# A nanobody against a bacterial alpha/beta hydrolase

The target was a bacterial alpha/beta hydrolase, with this sequence: MAESVSVLYCPGLDGNAREMEPVVELLPDHVRVEPFYYPTLPRVSFEELARLIAIRLQERPGGRRLLAGCSFGGAVAQMVALLQPGCLDGLFLVVTFNHEAEAFASMLGRAAVKVLPDFVLRPVTRALARWKLAGGLDEESNERFLKSITSVDPRLLAARLAMLKGFDVRARLGEIKIPVDVVYSSDDPISASPAQLEGWKRLPEGRVSGVKGGHVAQRQAPEDIARLLLAWIERVTGAK

The starting nanobody, numbered sequentially along its chain, was: EVQLVESGGGLVQAGGSLRLSCVASGINPSLDYMAWYRQPPGNERDWVATIHFGLKYYADSVKGRFTVSRDNAKNTLYLQMNSLEPEDTATYYCWDQKYFIWGQGTLVTVSS

Structure prediction before any mutation:
Amino acid sequence: MAESVSVLYCPGLDGNAREMEPVVELLPDHVRVEPFYYPTLPRVSFEELARLIAIRLQERPGGRRLLAGCSFGGAVAQMVALLQPGCLDGLFLVVTFNHEAEAFASMLGRAAVKVLPDFVLRPVTRALARWKLAGGLDEESNERFLKSITSVDPRLLAARLAMLKGFDVRARLGEIKIPVDVVYSSDDPISASPAQLEGWKRLPEGRVSGVKGGHVAQRQAPEDIARLLLAWIERVTGAK
Amino acid sequence: EVQLVESGGGLVQAGGSLRLSCVASGINPSLDYMAWYRQPPGNERDWVATIHFGLKYYADSVKGRFTVSRDNAKNTLYLQMNSLEPEDTATYYCWDQKYFIWGQGTLVTVSS
């Protein structure tokens, strides 16, 4: 049996790790993807998340500390690498960004969340997610995403969006010396934007690949993402 | 799939105590990433307490009075509520972050 490899995975804005299921189903048995579940708290910082994630990386079996992140989880994963240096051996980033996308900057502000009831916030959250995030090739995948993001406490979503205000790590990407593979999705206006793609060039050990799809690329191009994930694992661990 | 069922609500006098239960059932339930919320009459659902992989967190309004705990053998999350006040009157819900699911709620009424 090949030696077991474990990857800790940071999900997107809603915290729902099931977005990775189509990719996980294609992985060999010795490769495990374990979700990190964000704490259900009304407010948390990147510093706090990075500490929690670093602890989880130390407690996992296997020789290499491997972290992946999607969208919001990609921002979290980059902050882990910057705030907890030396806790990671590799980083895998999917449909994410190295600085706040304009789509997030224009979303509903924190003051509106405090005053609006849930019966208003949930449909507004769905409409904004459909408008800003759920573009793509496949209506079924977009509907699964929209259903997921509307089932979580909208105040948690707003708190996570507020964490992204002013997020910009471009000046610090050179500090991330470990292998970093970045997967953007060709029809995703967030991850495929020219500004985001330019930013990744600052990674000393970066590798950038594109897949066909929208923002929910794990469901739209799972075969390509699984292949890229396995190639990244080989690059970090040296194992075939 | 996992289902959550809350119980233990009822009418209690101010100063009294109740223990709420949230039973997780279905395929491979887990108690590591759960929270309690409450919805007072005519108000929004508010966070009360969280268990996150052994760590416990509480809203300021319940600190020192409420305790979250779990019994993994029974797949049950508990909320022990002491020194109850009329302002604690609400429907209490459990939330499972791992399975992304709400329970149906149990009503607690605290009379003055």

Every structure and binding outcome described here was predicted by computation, not measured.

## The CDR loops and the target's Tyr37, Asn16 and Arg56

The first step changed the binder's Lys98 to Glu and Phe100 to Gln, both in CDR3. What the pair produced was much weaker predicted binding. Lys98 had rested on the target's Tyr37, while Phe100 had lain against its Asp14, Asn16, Ser148, Ser151 and Val152. The variant could not be placed reliably on the target, so its contacts were unknown, and the starting design remained the current lead.

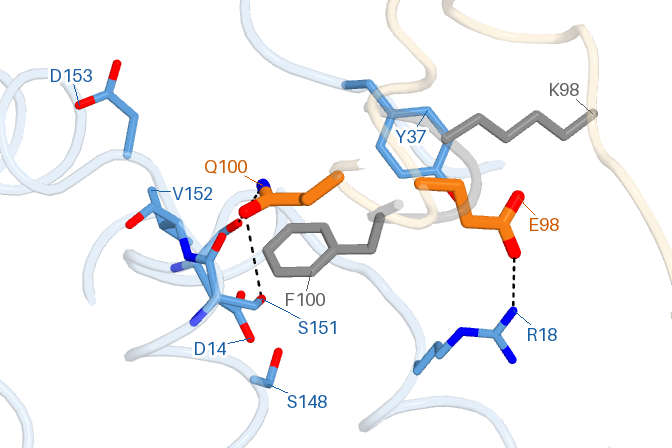
Lys98 to Glu and Phe100 to Gln near the target's Tyr37, Asp14 and Val152, with old side chains gray, new ones orange and target residues blue. In every panel, a dashed line is a polar contact in that particular model; the text counts only contacts that most of the models share.

With the current lead as the baseline, Tyr33 to Phe in CDR1 and Leu55 to Gly in CDR2 sharply lowered predicted affinity. Tyr33 had packed against the target's Tyr37, and Leu55 had only grazed its Leu52. Again no dependable complex emerged. The lost hydroxyl or the added flexibility of glycine might have been responsible, and neither replacement was kept.

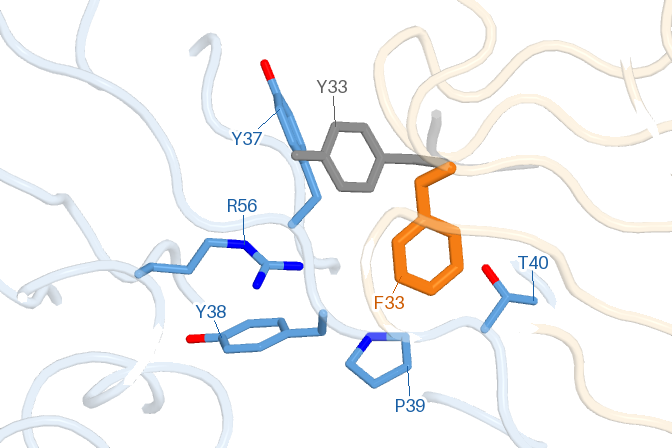
Tyr33 to Phe, overlaid on the earlier pose beside the target's Tyr37, Tyr38 and Pro39.

Introduced into this binder alone, Phe100 to Gln was a major setback for predicted binding and was discarded. A flexible amide took the place of the ring spanning the target's Asn16 and Val152, and the binding mode became uncertain. This replacement was thus enough to account for the first step's result.

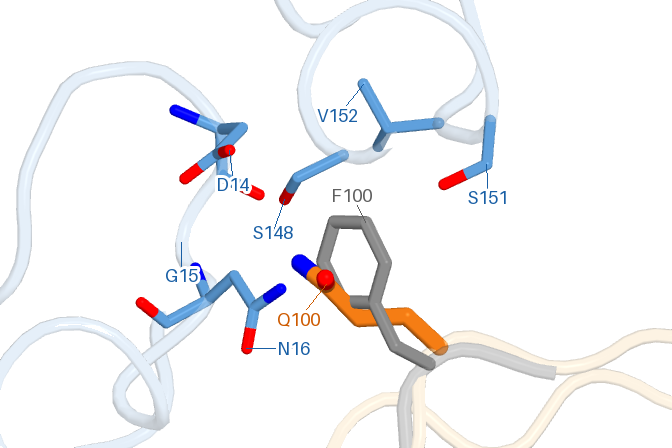
Phe100 to Gln, superimposed on the earlier pose among the target's Asp14, Asn16, Ser148 and Val152.

In silico, the affinity of the Phe53 to Tyr variant improved over the current lead. This CDR2 ring still packed against the target's Arg56, and the tyrosine added a hydrogen bond to its Glu59. The hydroxyl probably helped by giving the ring a polar partner on a charged surface. Tyr53 was carried forward.

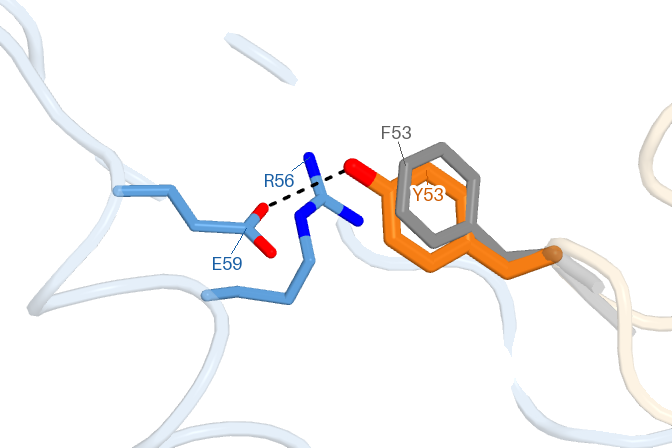
Phe53 to Tyr beside the target's Arg56 and Glu59.

What Phe100 to Trp produced was far weaker modelled binding. The indole retained contact with the target's Asp14, Asn16 and Val152, reached Gly15 and hydrogen-bonded to Ser151. However, it left Ser148, and the binder's Trp95 lost its packing on the target's Thr40. The bulkier ring may have disturbed the seating of CDR3, so Phe100 stayed.

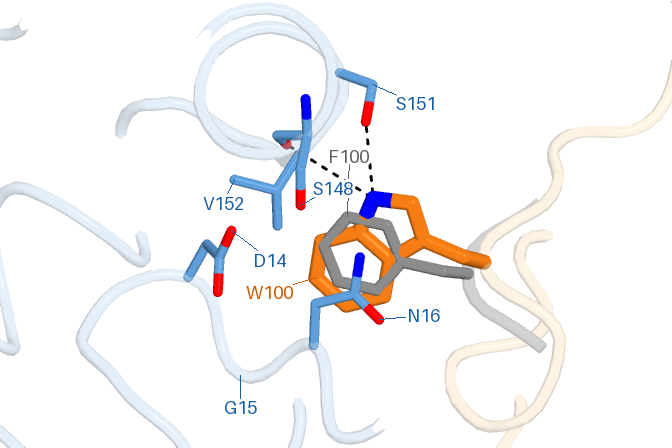
Phe100 to Trp among the target's Asp14, Gly15, Asn16, Ser151 and Val152.

## Around the target's Phe36 to Thr40 loop

Against the same baseline, His52 to Phe and Lys56 to Thr, both in CDR2, left predicted affinity about level. His52 had touched the target's Pro39 and hydrogen-bonded to the backbone of its Tyr37. Phenylalanine could not make that bond but packed against the target's Phe36, Pro39 and Leu52, perhaps an even trade. Binder position 56 made no lasting contact in either form. The pair was not adopted.

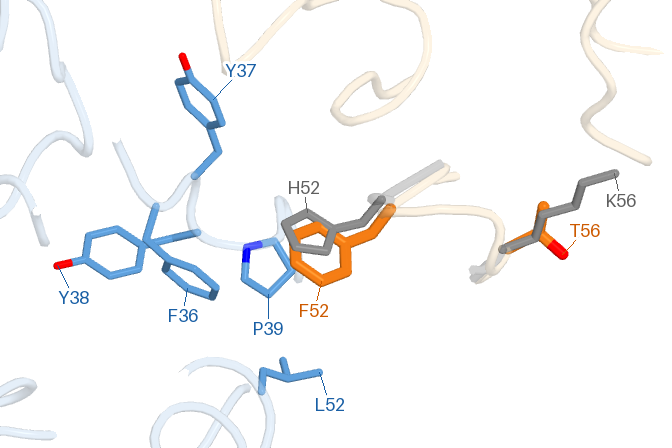
His52 to Phe and Lys56 to Thr, with the target's Phe36, Tyr37, Pro39 and Leu52.

Introduced together, Pro29 to Ala in CDR1 and Lys98 to Glu were an improvement for predicted binding. Neither residue at binder position 29 held a steady contact, and Glu98 leaned on the target's Tyr37 as lysine had. The contacts did not explain the gain or show which replacement supplied it. Both joined the current lead.

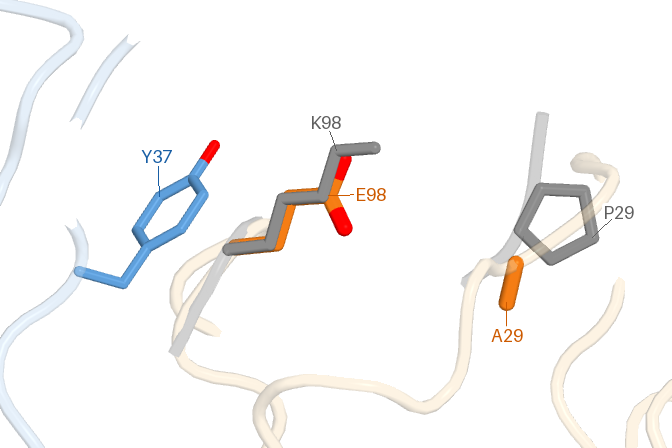
Pro29 to Ala and Lys98 to Glu, with the target's Tyr37.

In silico, Phe100 to Gln, made in this new background, gave affinity on par with the current lead. The glutamine touched the target's Asn16 and hydrogen-bonded to Ser148 and the backbone of Asp14. It gave up the target's Val152, which the binder's Trp95 now contacted. The replacement was not retained, but the contrast with its earlier result suggested that Tyr53, Ala29 and Glu98, or some of them, had made the binder less dependent on Phe100.

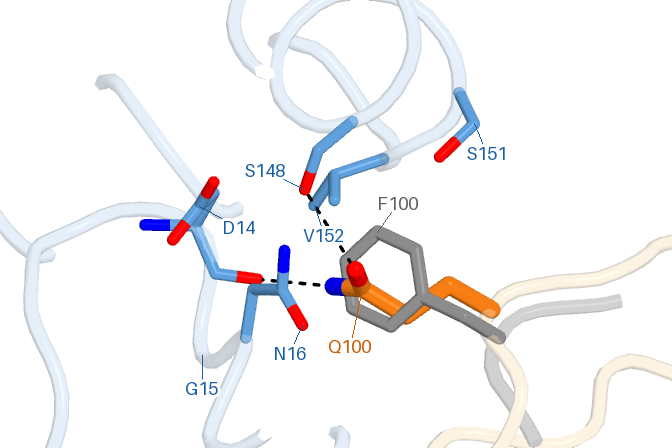
Phe100 to Gln near the target's Asp14, Asn16 and Ser148.

What Tyr33 to Phe with His52 to Leu produced was weaker predicted binding. Phe33 stayed on the target's Tyr37, and Leu52 packed along its Tyr37 to Pro39 without histidine's backbone hydrogen bond. The binder's Tyr53 took over that bond and its Thr50 gained one to the target's Thr40, but the binder's Ala35, Tyr37 and Thr50 all stopped packing on that threonine. This looser fit may have been the cost, and the pair was dropped.

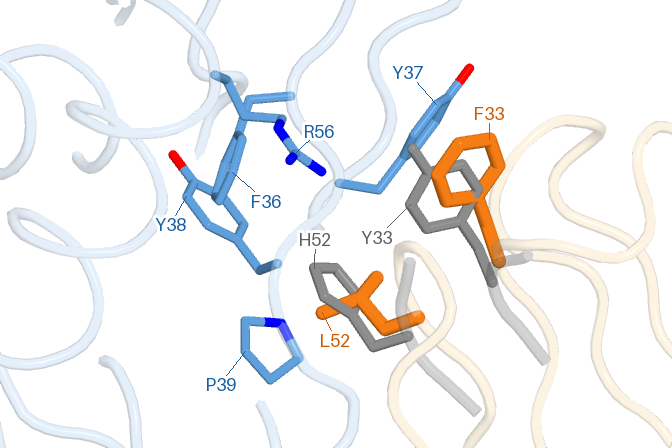
Tyr33 to Phe and His52 to Leu along the target's Phe36 to Pro39.

## The target's Leu41 and its charged surface residues

Relative to the current lead, Tyr57 to Arg in CDR2 and Phe100 to Asp greatly lowered computed affinity. The variant had no trustworthy pose and was set aside. Tyr57 had covered the target's Leu41, and Asp100 would have brought a negative charge near its Asp14. Lost hydrophobic packing and repulsion were both plausible causes.

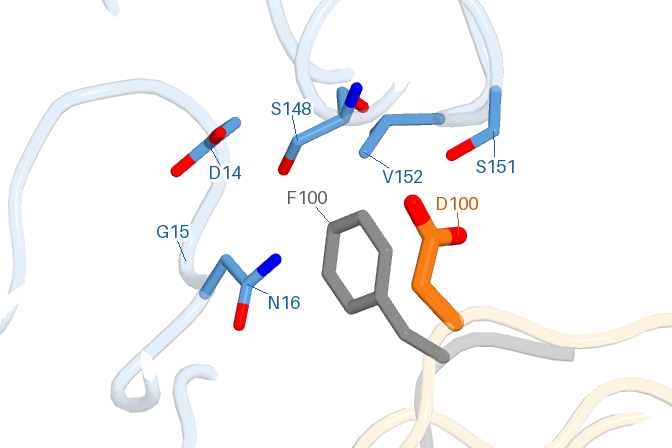
Phe100 to Asp, laid onto the earlier pose near the target's Asp14, Asn16 and Val152.

Introduced into this binder, Tyr53 to Arg with Tyr99 to Val in CDR3 was a neutral change for predicted binding. Arg53 turned the hydrogen bond with the target's Glu59 into a salt bridge, but sat against the like-charged Arg56. The binder's His52 also lost its hold on the target's Tyr37, while position 99 barely reached the target's Arg18 before or after. Gains and losses may have cancelled, and both tyrosines stayed.

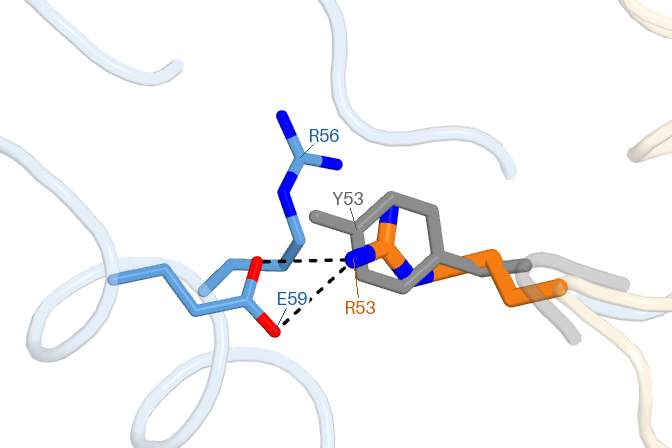
Tyr53 to Arg beside the target's Arg56 and Glu59.

## The binder residues facing the target's Tyr37, Asn16 and Arg18

In silico, the variant combining Tyr33 to Asn and Phe100 to Leu improved on the current lead's affinity. Asn33 still touched the target's Tyr37, while Leu100 kept only Asn16 among phenylalanine's partners. The binder's His52 and Tyr53 both gained packing on the target's Phe36, and Tyr53 traded its bond to Glu59 for one to the target's Tyr37 backbone. The smaller side chains may have let CDR2 settle more favorably, though neither could be credited alone. Both were carried forward.

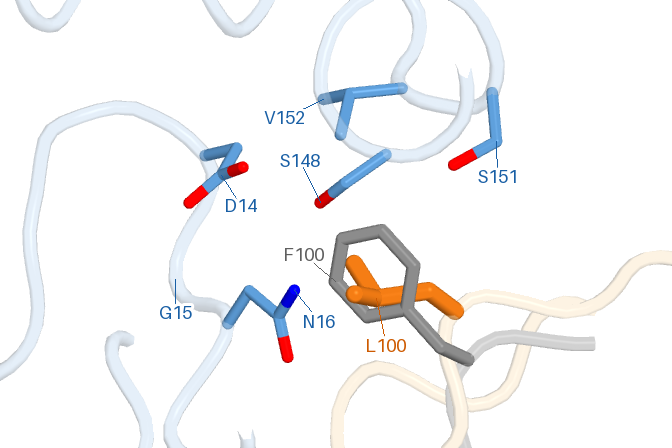
Phe100 to Leu near the target's Asp14, Asn16 and Val152.

What Asn33 to Tyr with His52 to Phe produced was weaker expected binding. Tyr33 touched the target's Tyr37 as asparagine had, and Phe52 added packing on its Tyr38 and Leu52. Yet binder positions 52 and 53 both lost their hydrogen bonds to the target's Tyr37 backbone, as Tyr53 left Phe36 and returned to Glu59. The extra packing apparently did not compensate, and the current lead stood.

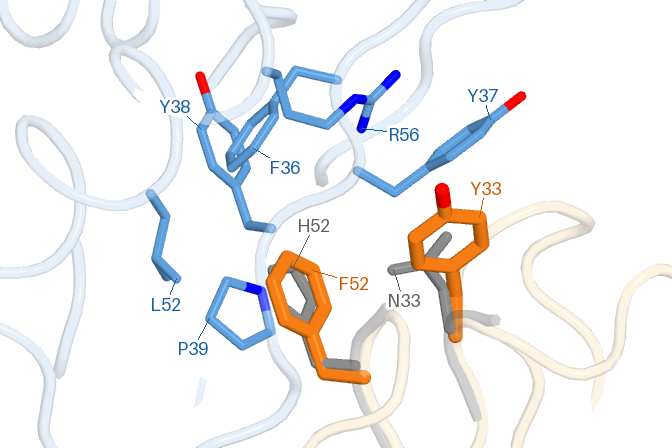
Asn33 to Tyr and His52 to Phe near the target's Phe36, Tyr37, Pro39 and Leu52.

With the current lead as the baseline, Asn33 to Ile and Tyr99 to Glu lowered predicted affinity. Ile33 maintained contact with the target's Tyr37, and Glu99 replaced packing on its Arg18 with a salt bridge. However, the binder's Gln97 lost hydrogen bonds to the target's Arg160 and Asp14 backbone, gaining one to Thr40. That rearrangement may have outweighed the salt bridge, and neither replacement was kept.

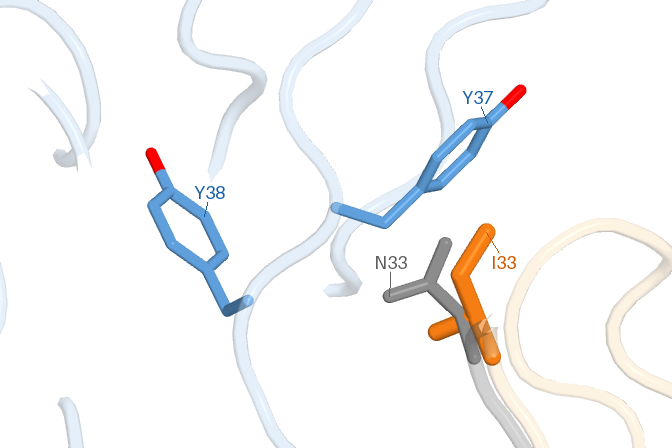
Asn33 to Ile beside the target's Tyr37 and Tyr38.

## The interface as a whole

The best design carried Pro29 to Ala, Tyr33 to Asn, Phe53 to Tyr, Lys98 to Glu and Phe100 to Leu. It had a confidently modelled interface and was predicted to bind far better than the starting nanobody.

Its sequence was: EVQLVESGGGLVQAGGSLRLSCVASGINASLDNMAWYRQPPGNERDWVATIHYGLKYYADSVKGRFTVSRDNAKNTLYLQMNSLEPEDTATYYCWDQEYLIWGQGTLVTVSS

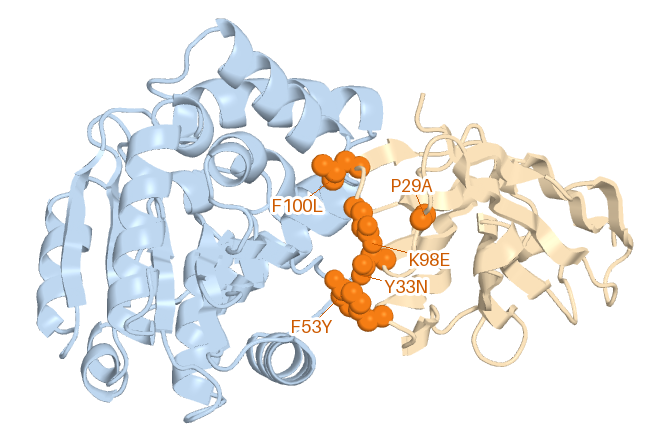
The final complex, with the target pale blue, the binder pale orange and side chains that differ from the start as orange spheres.

The predictions favored a close fit around the target's Phe36 to Pro42. The binder's Ala35, Tyr37, Thr50 and Trp95 enclosed the target's Thr40, while the aromatic Trp47 and Tyr57 covered its Leu41. The binder's Tyr37, Gln97 and Trp102 added hydrogen bonds to the target's Asp153, Arg160 and Ser151 backbone, respectively. Of these binder residues, only Tyr57 was ever varied.

At binder positions 52 and 53, the predictions favored rings able to hydrogen-bond, with histidine and tyrosine both reaching the target's Tyr37 backbone. They also favored two pairs: a small polar Asn33 with a medium-sized hydrophobic Leu100, and Ala29 with Glu98. They argued against tryptophan at position 100, against Arg57 combined with Asp100, and against replacements that loosened the packing on the target's Thr40. New salt bridges to the target's Glu59 or Arg18 brought no predicted gain in the variants tried, each of which lost hydrogen bonds elsewhere.